Researcher: A loop tyrosine stands out among the aspartates at this site on barstar, the barnase inhibitor, here from Pseudonocardiaceae.

The target sequence is: MPADDQVDAVVDEVKARGAFPHVLDGSQVRDKVGALEAISAALSFPDYFGGNLDALYDCLRDLSWLQAGEHVLIWVGAEGLRAADPKAFSAIEGTLRDACEAANVARPLSVVFTD

The starting design, a 68-residue minibinder, is: GLSPSERQDRVFAQAKEMLRRAVAAGDAEAFRRELEALLDREMPEPRNARQREQTRKHMLHLLAKAQQ

In silico complex, binder last:
Amino acid sequence: MPADDQVDAVVDEVKARGAFPHVLDGSQVRDKVGALEAISAALSFPDYFGGNLDALYDCLRDLSWLQAGEHVLIWVGAEGLRAADPKAFSAIEGTLRDACEAANVARPLSVVFTD
Amino acid sequence: GLSPSERQDRVFAQAKEMLRRAVAAGDAEAFRRELEALLDREMPEPRNARQREQTRKHMLHLLAKAQQ
């Protein structure tokens, strides 16, 4: 399946279950700072975002600025970061996973990586 | 040497622990003073201006949230 069709299919599935898709274009993300900025933009983080992994975790567990319901971060082209800065990728992936596992009754978060 | 981002990570972790203790003690003003002292010591301007401000804003938000 072509990459554009894959992203569209994921977005459609997310909407079909009543969740809110958030697409992160990862094609130009090459380091930790860039990834934090891209995540904050995709999920509309407020201006108090501290710009580091602990701050990321705090915001991912909050999401009170978003509508109630499930939110899905769709990271397109994540291999770019994995290849350019594997330590940053591992740390961010771990933070995302930890936040998704934390109980957020009002705004559950899940993450999907695509090509 | 630590990169600016790694330095911010360490300071942020220390500030979160200070916040936890200050909330337990009920002393938000002590936290604000201690936070500024930490930032002055560990993230002096002008070199750290952006990261310092990000850390301050985020910590003050967490303090306000904890007081609710």
């Amino acid at each position: 399946m072509p990459a554009d069709d894959q992203v569209d299919a994921v977005v459609d599935e997310v909407k079909a279950r009543g969740a809110f898709p958030h697409v992160l274009d990862g094609s130009q993300v090459r380091d930790k700072v860039g990834a934090l900025e891209a995540i904050s933009a995709a999920l509309s983080f407020p201006d108090y975002f501290g710009g580091n992994l602990d701050a990321l975790y705090d915001c991912l567990r909050d999401l009170s600025w978003l509508q109630a319901g499930e939110h899905v971060l769709i990271w397109v082209g994540a291999e770019g970061l994995r290849a350019a800065d594997p330590k940053a990728f591992s740390a961010i992936e771990g933070t995302l996973r930890d936040a998704c596992e934390a109980a957020n009754v009002a705004r559950p978060l899940s993450v999907v990586f695509t090509d | 040497g630590l990169s600016p981002s790694e330095r911010q990570d360490r300071v942020f972790a220390q500030a979160k622990e200070m916040l936890r203790r200050a909330v337990a003690a009920g002393d938000a003003e002590a936290f604000r003073r201690e936070l500024e002292a930490l930032l002055d010591r560990e993230m002096p301007e002008p070199r750290n201006a952006r990261q310092r401000e990000q850390t301050r804003k985020h910590m003050l938000h967490l303090l306000a949230k904890a007081q609710q």

Modeller: The structures are computer models, and every effect on binding is predicted from them rather than measured. Each candidate is made from the running best and compared with it, and its mutations carry forward only if it does better.

Researcher: Binder K57, in helix 3, rests against that tyrosine, target Y48. What does K57H do?

Modeller: Predicted affinity is about unchanged, so K57 stays. Histidine also lies against Y48, though binder H58 loses its packing with target G50. Either side chain seems able to cover the ring.

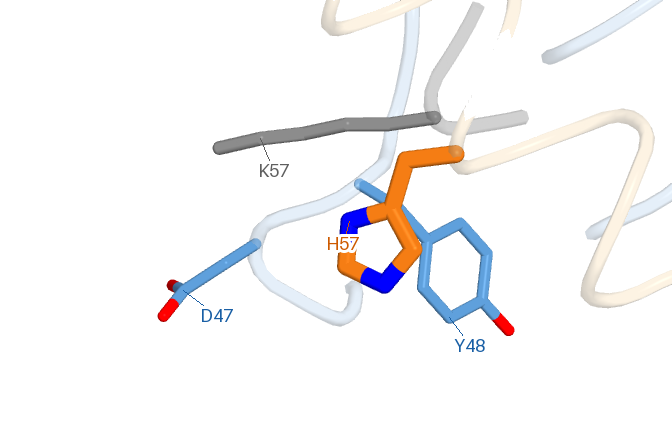
K57H beside target D47 and Y48, with the old side chain gray, the new one orange and target residues blue. These views use one predicted model apiece and draw its polar contacts as dashes; the text goes by what most predictions agree on, which may be fewer bonds.

Researcher: Binder D9 and K65 form salt bridges with target K32 and D62, respectively. What about D9H with K65E?

Modeller: The candidate underperforms in silico and has no reliable pose. Removing one charge and reversing the other probably spoils both pairings, but their effects can't be separated.

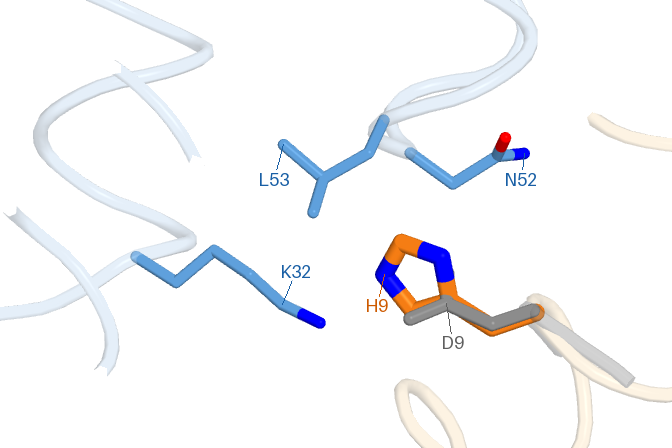
D9H near target K32, N52 and L53, with the variant laid onto the earlier design's pose.

Researcher: In binder helix 3, Q54 lies against target G50, while M59 has no lasting target contact. How do Q54L and M59L fare?

Modeller: Predicted affinity rises sharply, and both enter the running best. L54 still covers G50, L59 stays off the target, and binder Q8 gains packing against target N52. Leucine may suit the exposed backbone surface at glycine, or either mutation may steady the helix; neither can take sole credit.

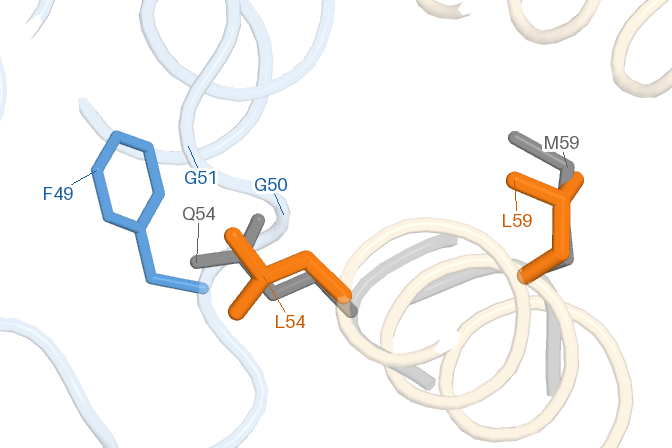
Q54L and M59L with target F49, G50 and G51.

Researcher: Binder Q8, in helix 1, hydrogen-bonds to the backbone of target G50 besides touching N52. What happens with Q8D?

Modeller: Predicted affinity decreases. D8 only grazes target N52, probably being too short for the backbone bond and lacking glutamine's donor group. New contacts from binder S5 to target K32 and binder D9 to target L53 don't compensate.

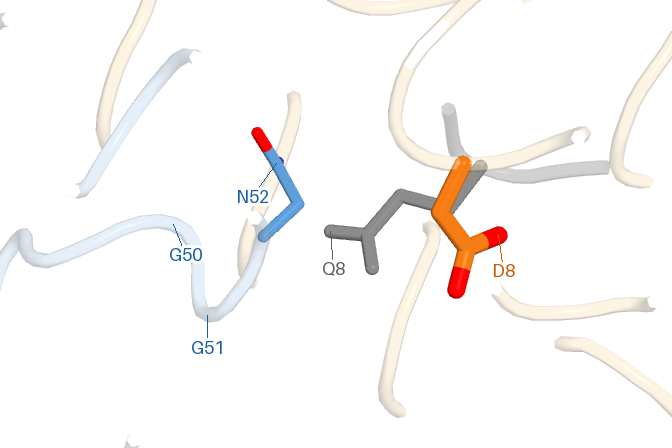
Q8D beside target G50, G51 and N52.

Researcher: Binder K16 pairs with target D58. Binder H58 hydrogen-bonds to that aspartate and the backbone of target Y48 and G50, nestling against Y48, G50 and A55. What of K16R with H58W?

Modeller: This candidate underperforms badly in silico, with no dependable placement on the target. Tryptophan is plausibly too large and cannot reproduce histidine's hydrogen bonds, though this pair alone doesn't establish the cause.

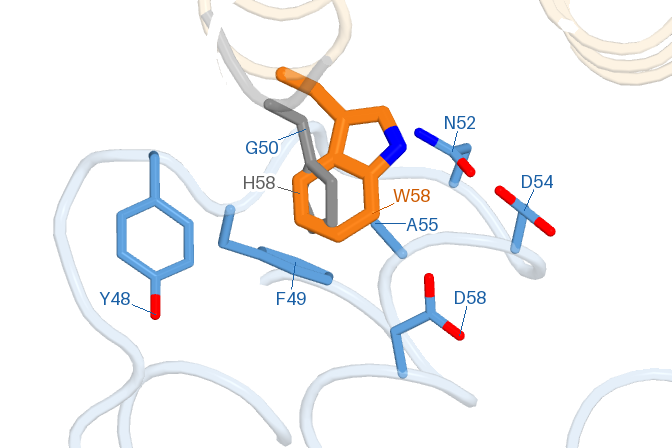
H58W among target Y48, G50, A55, D58 and their neighbours.

Researcher: Binder R7, in helix 1, makes no consistent target contact. And R7I?

Modeller: Predicted affinity increases, so I7 joins the running best. It doesn't engage the target either, and the contacts leave the gain unexplained.

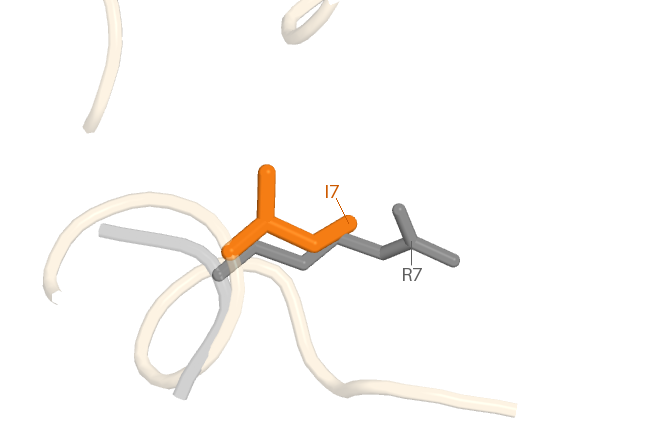
R7I, with no target residue close enough to draw.

Researcher: Binder D9 now hydrogen-bonds to target N52 as well as pairing with target K32. What does D9W give?

Modeller: A steep fall in predicted affinity. The binder adopts a different pose, with W9 against target V23, D25 and V76. The small acidic residue probably helps position helix 1 in a way that a bulky ring cannot.

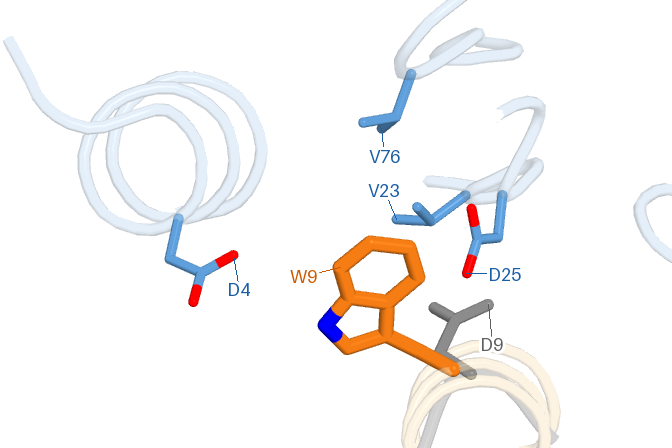
D9W near target D4, V23, D25 and V76, with the old binder laid onto the new pose.

Researcher: Binder L54 covers target G50, and binder K65 pairs with target D62. How about L54I with K65R?

Modeller: Predicted affinity falls a long way. Both contacts survive, and binder Q8, K57 and H58 gain interactions with target N52, D47 and F49, respectively. However, binder D9 loses its bond to target N52, and binder K16 and R50 lose salt bridges to target D54 and E37. These conservative mutations may shift the whole interface, though neither is isolated.

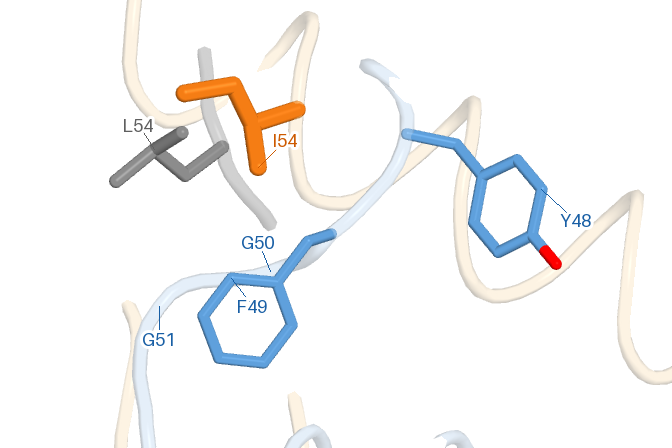
L54I beside target Y48, F49, G50 and G51.

Researcher: In helix 3, binder R50 bridges to target E37, and binder L62 just brushes target D58. What follows from R50M with L62R?

Modeller: The candidate underperforms by a wide margin in silico. M50 has no stable target contact. R62 packs and pairs with target D58, while binder K16 loses its bridge there. Arginine may simply displace an existing partner, but R50M could also contribute.

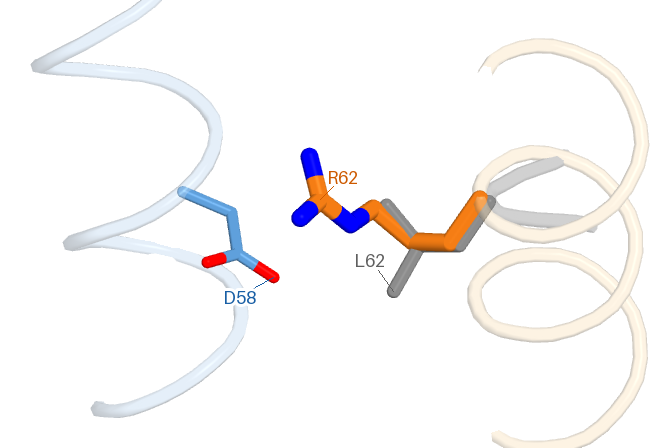
L62R beside target D58.

Researcher: And L62H alone, replacing that light touch on target D58?

Modeller: Predicted affinity falls. H62 only skims target Y48 and D58, and the bridges from binder K16 to target D54 and binder R50 to target E37 disappear. A sizeable polar group here may disturb other contacts while adding little.

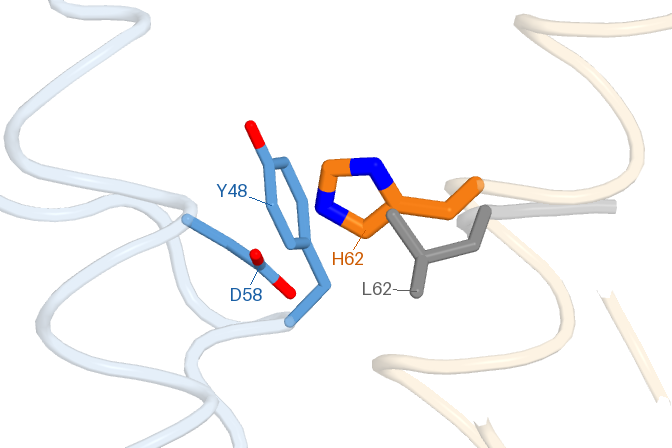
L62H near target Y48 and D58.

Researcher: What does R50K do to the binder's salt bridge with target E37?

Modeller: Predicted affinity holds about level, and R50 stays. Lysine keeps the charge but hardly reaches E37, suggesting that a firm bridge there matters little.

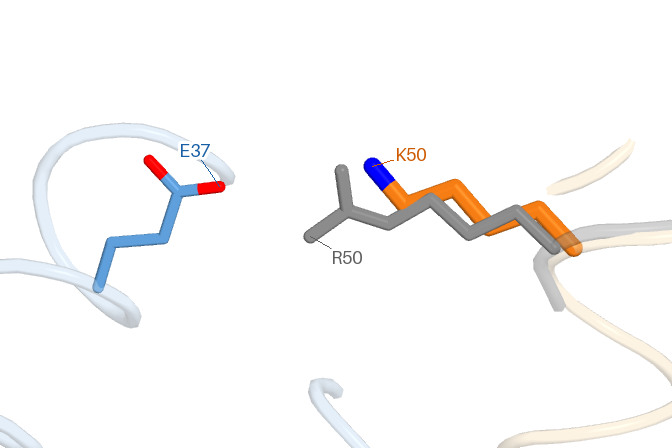
R50K near target E37.

Researcher: Binder L35 sits in helix 2, without sustained target contact. How does L35F fare?

Modeller: It outperforms the running best in silico and is carried forward. F35 also stays off the target. A larger hydrophobic residue might improve packing between the binder's helices, but the interface contacts offer no explanation.

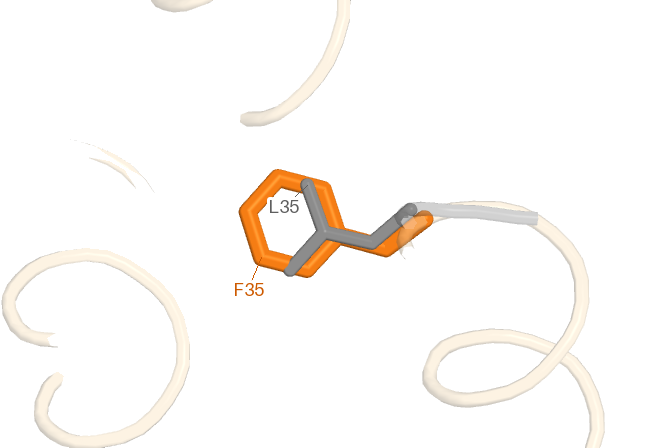
L35F, with no target residue near enough to show.

Researcher: Binder K16 bridges to both target D54 and D58. What about K16R by itself?

Modeller: There is little change in predicted affinity, so K16 remains. Arginine keeps only the D58 bridge, which apparently suffices. That points to H58W as the likelier cause of the earlier pair's loss.

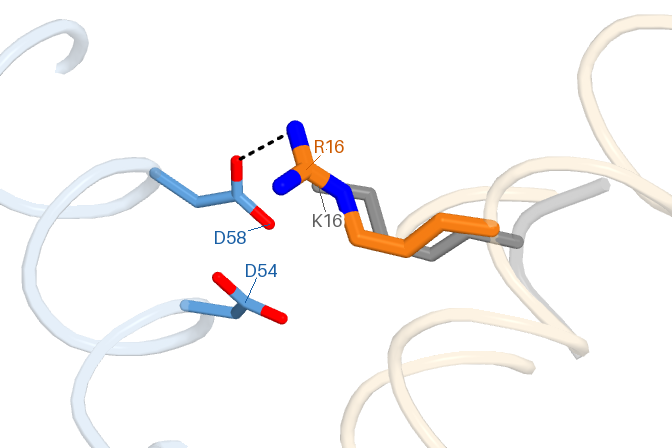
K16R beside target D54 and D58.

Researcher: Binder Q8 contacts target G50 and N52, while binder F12 lies across target N52, D54 and A55. What comes of Q8T with F12I?

Modeller: Predicted affinity decreases greatly, and no trustworthy pose emerges. Both replacements are shorter and branch near the backbone, so they may lose reach and weaken helix 1. Their separate shares are unknown.

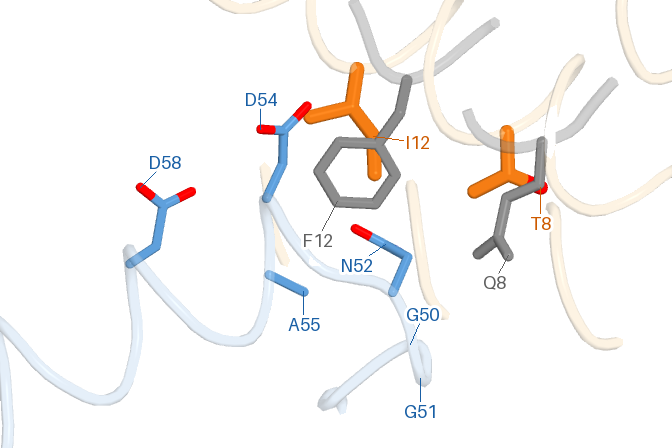
Q8T and F12I with target G50, N52, D54, A55 and nearby residues.

Researcher: Binder H58 still bonds to target D58 and the backbone of Y48 and G50, and sits against G50 and A55. What about H58R?

Modeller: It underperforms severely in silico, without a convincing pose. Positive charge looks insufficient even beside an aspartate. As with tryptophan, the likely problem is losing a compact ring that fits closely and bonds in several directions.

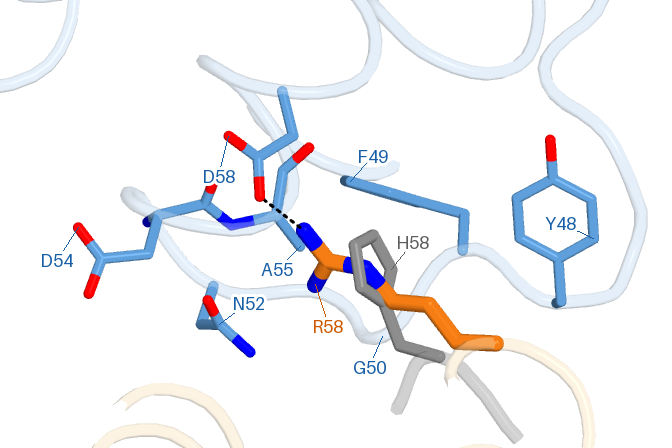
H58R among target Y48, G50, A55, D58 and surrounding residues.

Researcher: Binder S5, in helix 1, now makes only glancing contact with target K32. What does S5D do?

Modeller: Predicted affinity stays much the same, and S5 is kept. D5 forms no lasting contact, so the potential charge pair doesn't appear. Binder R50 also loses its bridge to target E37, at no evident cost.

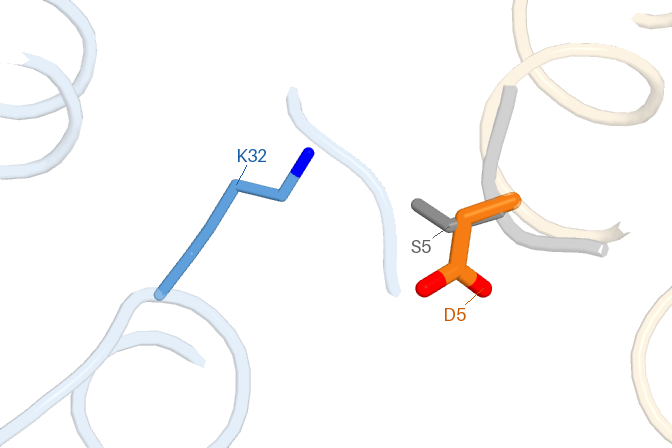
S5D near target K32.

Researcher: Binder H61, in helix 3, both leans on and hydrogen-bonds to target Y48. And H61F?

Modeller: Predicted affinity decreases. Phenylalanine preserves the packing but cannot make the hydrogen bond, and the bridge from binder R50 to target E37 goes too. A polar ring probably suits the tyrosine better.

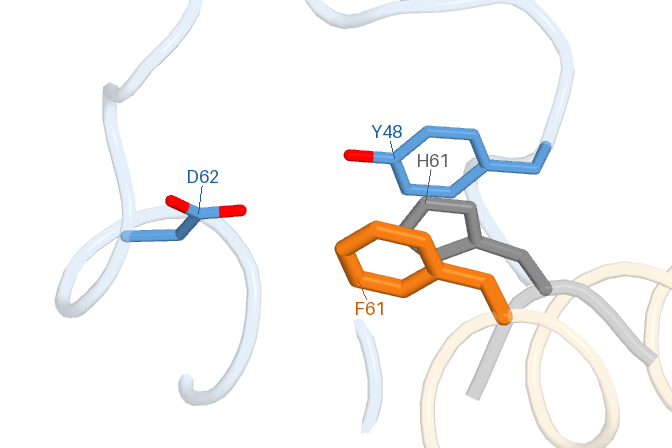
H61F near target Y48 and D62.

Researcher: Binder A13, in helix 1, has no regular target contact, and binder L62 scarcely meets target D58. What happens with A13K and L62G?

Modeller: Predicted affinity rises, and both mutations are kept. K13 forms a salt bridge with target D54, G62 makes no stable contact, and binder R50 loses its bridge to target E37. The added charge pair is a plausible reason, though removing bulk at binder position 62 may also help.

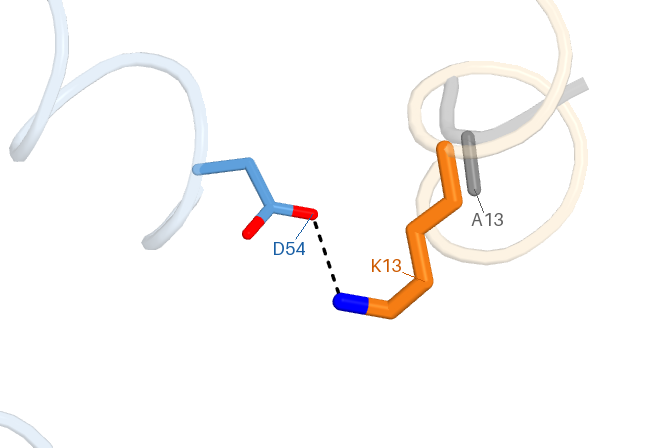
A13K beside target D54.

Researcher: Which design is best overall?

Modeller: The one carrying R7I, A13K, L35F, Q54L, M59L and L62G. It far outperforms the starting design in silico, and its interface is confidently predicted.

Its sequence is: GLSPSEIQDRVFKQAKEMLRRAVAAGDAEAFRREFEALLDREMPEPRNARQRELTRKHLLHGLAKAQQ

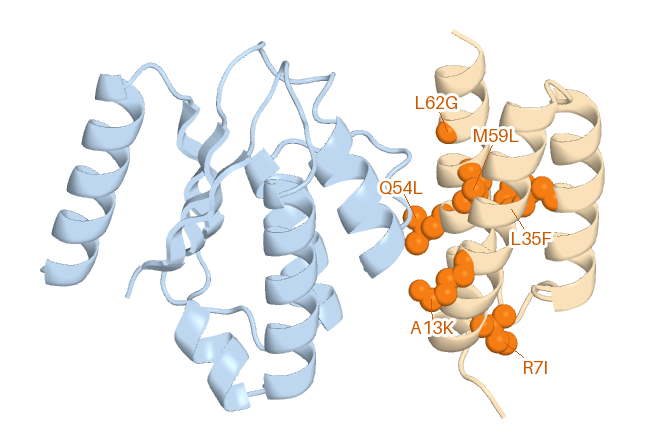
The whole final complex, with the target pale blue, the binder pale orange and side chains that differ from the start as orange spheres.

Researcher: What does this target want from a binder?

Modeller: The predictions favor two helices fitted around the target's Y48 to N52 loop and the acidic helix beside it. On binder helix 3, H58 supplies a compact ring that bonds to the loop backbone and target D58. Binder L54 covers target G50, while binder K57 and H61 lie against target Y48. Histidine also serves at 57, and is preferred to phenylalanine at 61, although only its packing persists in the final model.

On binder helix 1, they favor a long hydrogen-bonding side chain at Q8, a small acid at D9 for target N52, and an aromatic ring at F12 over target N52, D54 and A55. Positive charges at binder K13, K16 and K65 meet target D54, D58 and D62, respectively. The bridge to target E37 appears dispensable, while binder I7 and F35 help without contacting the target.

The predictions argue against large replacements for binder H58 or D9, shortening Q8, and bulky polar residues at binder position 62. L54I, F12I, K65E and K65R also call for caution, though each appears only alongside another mutation.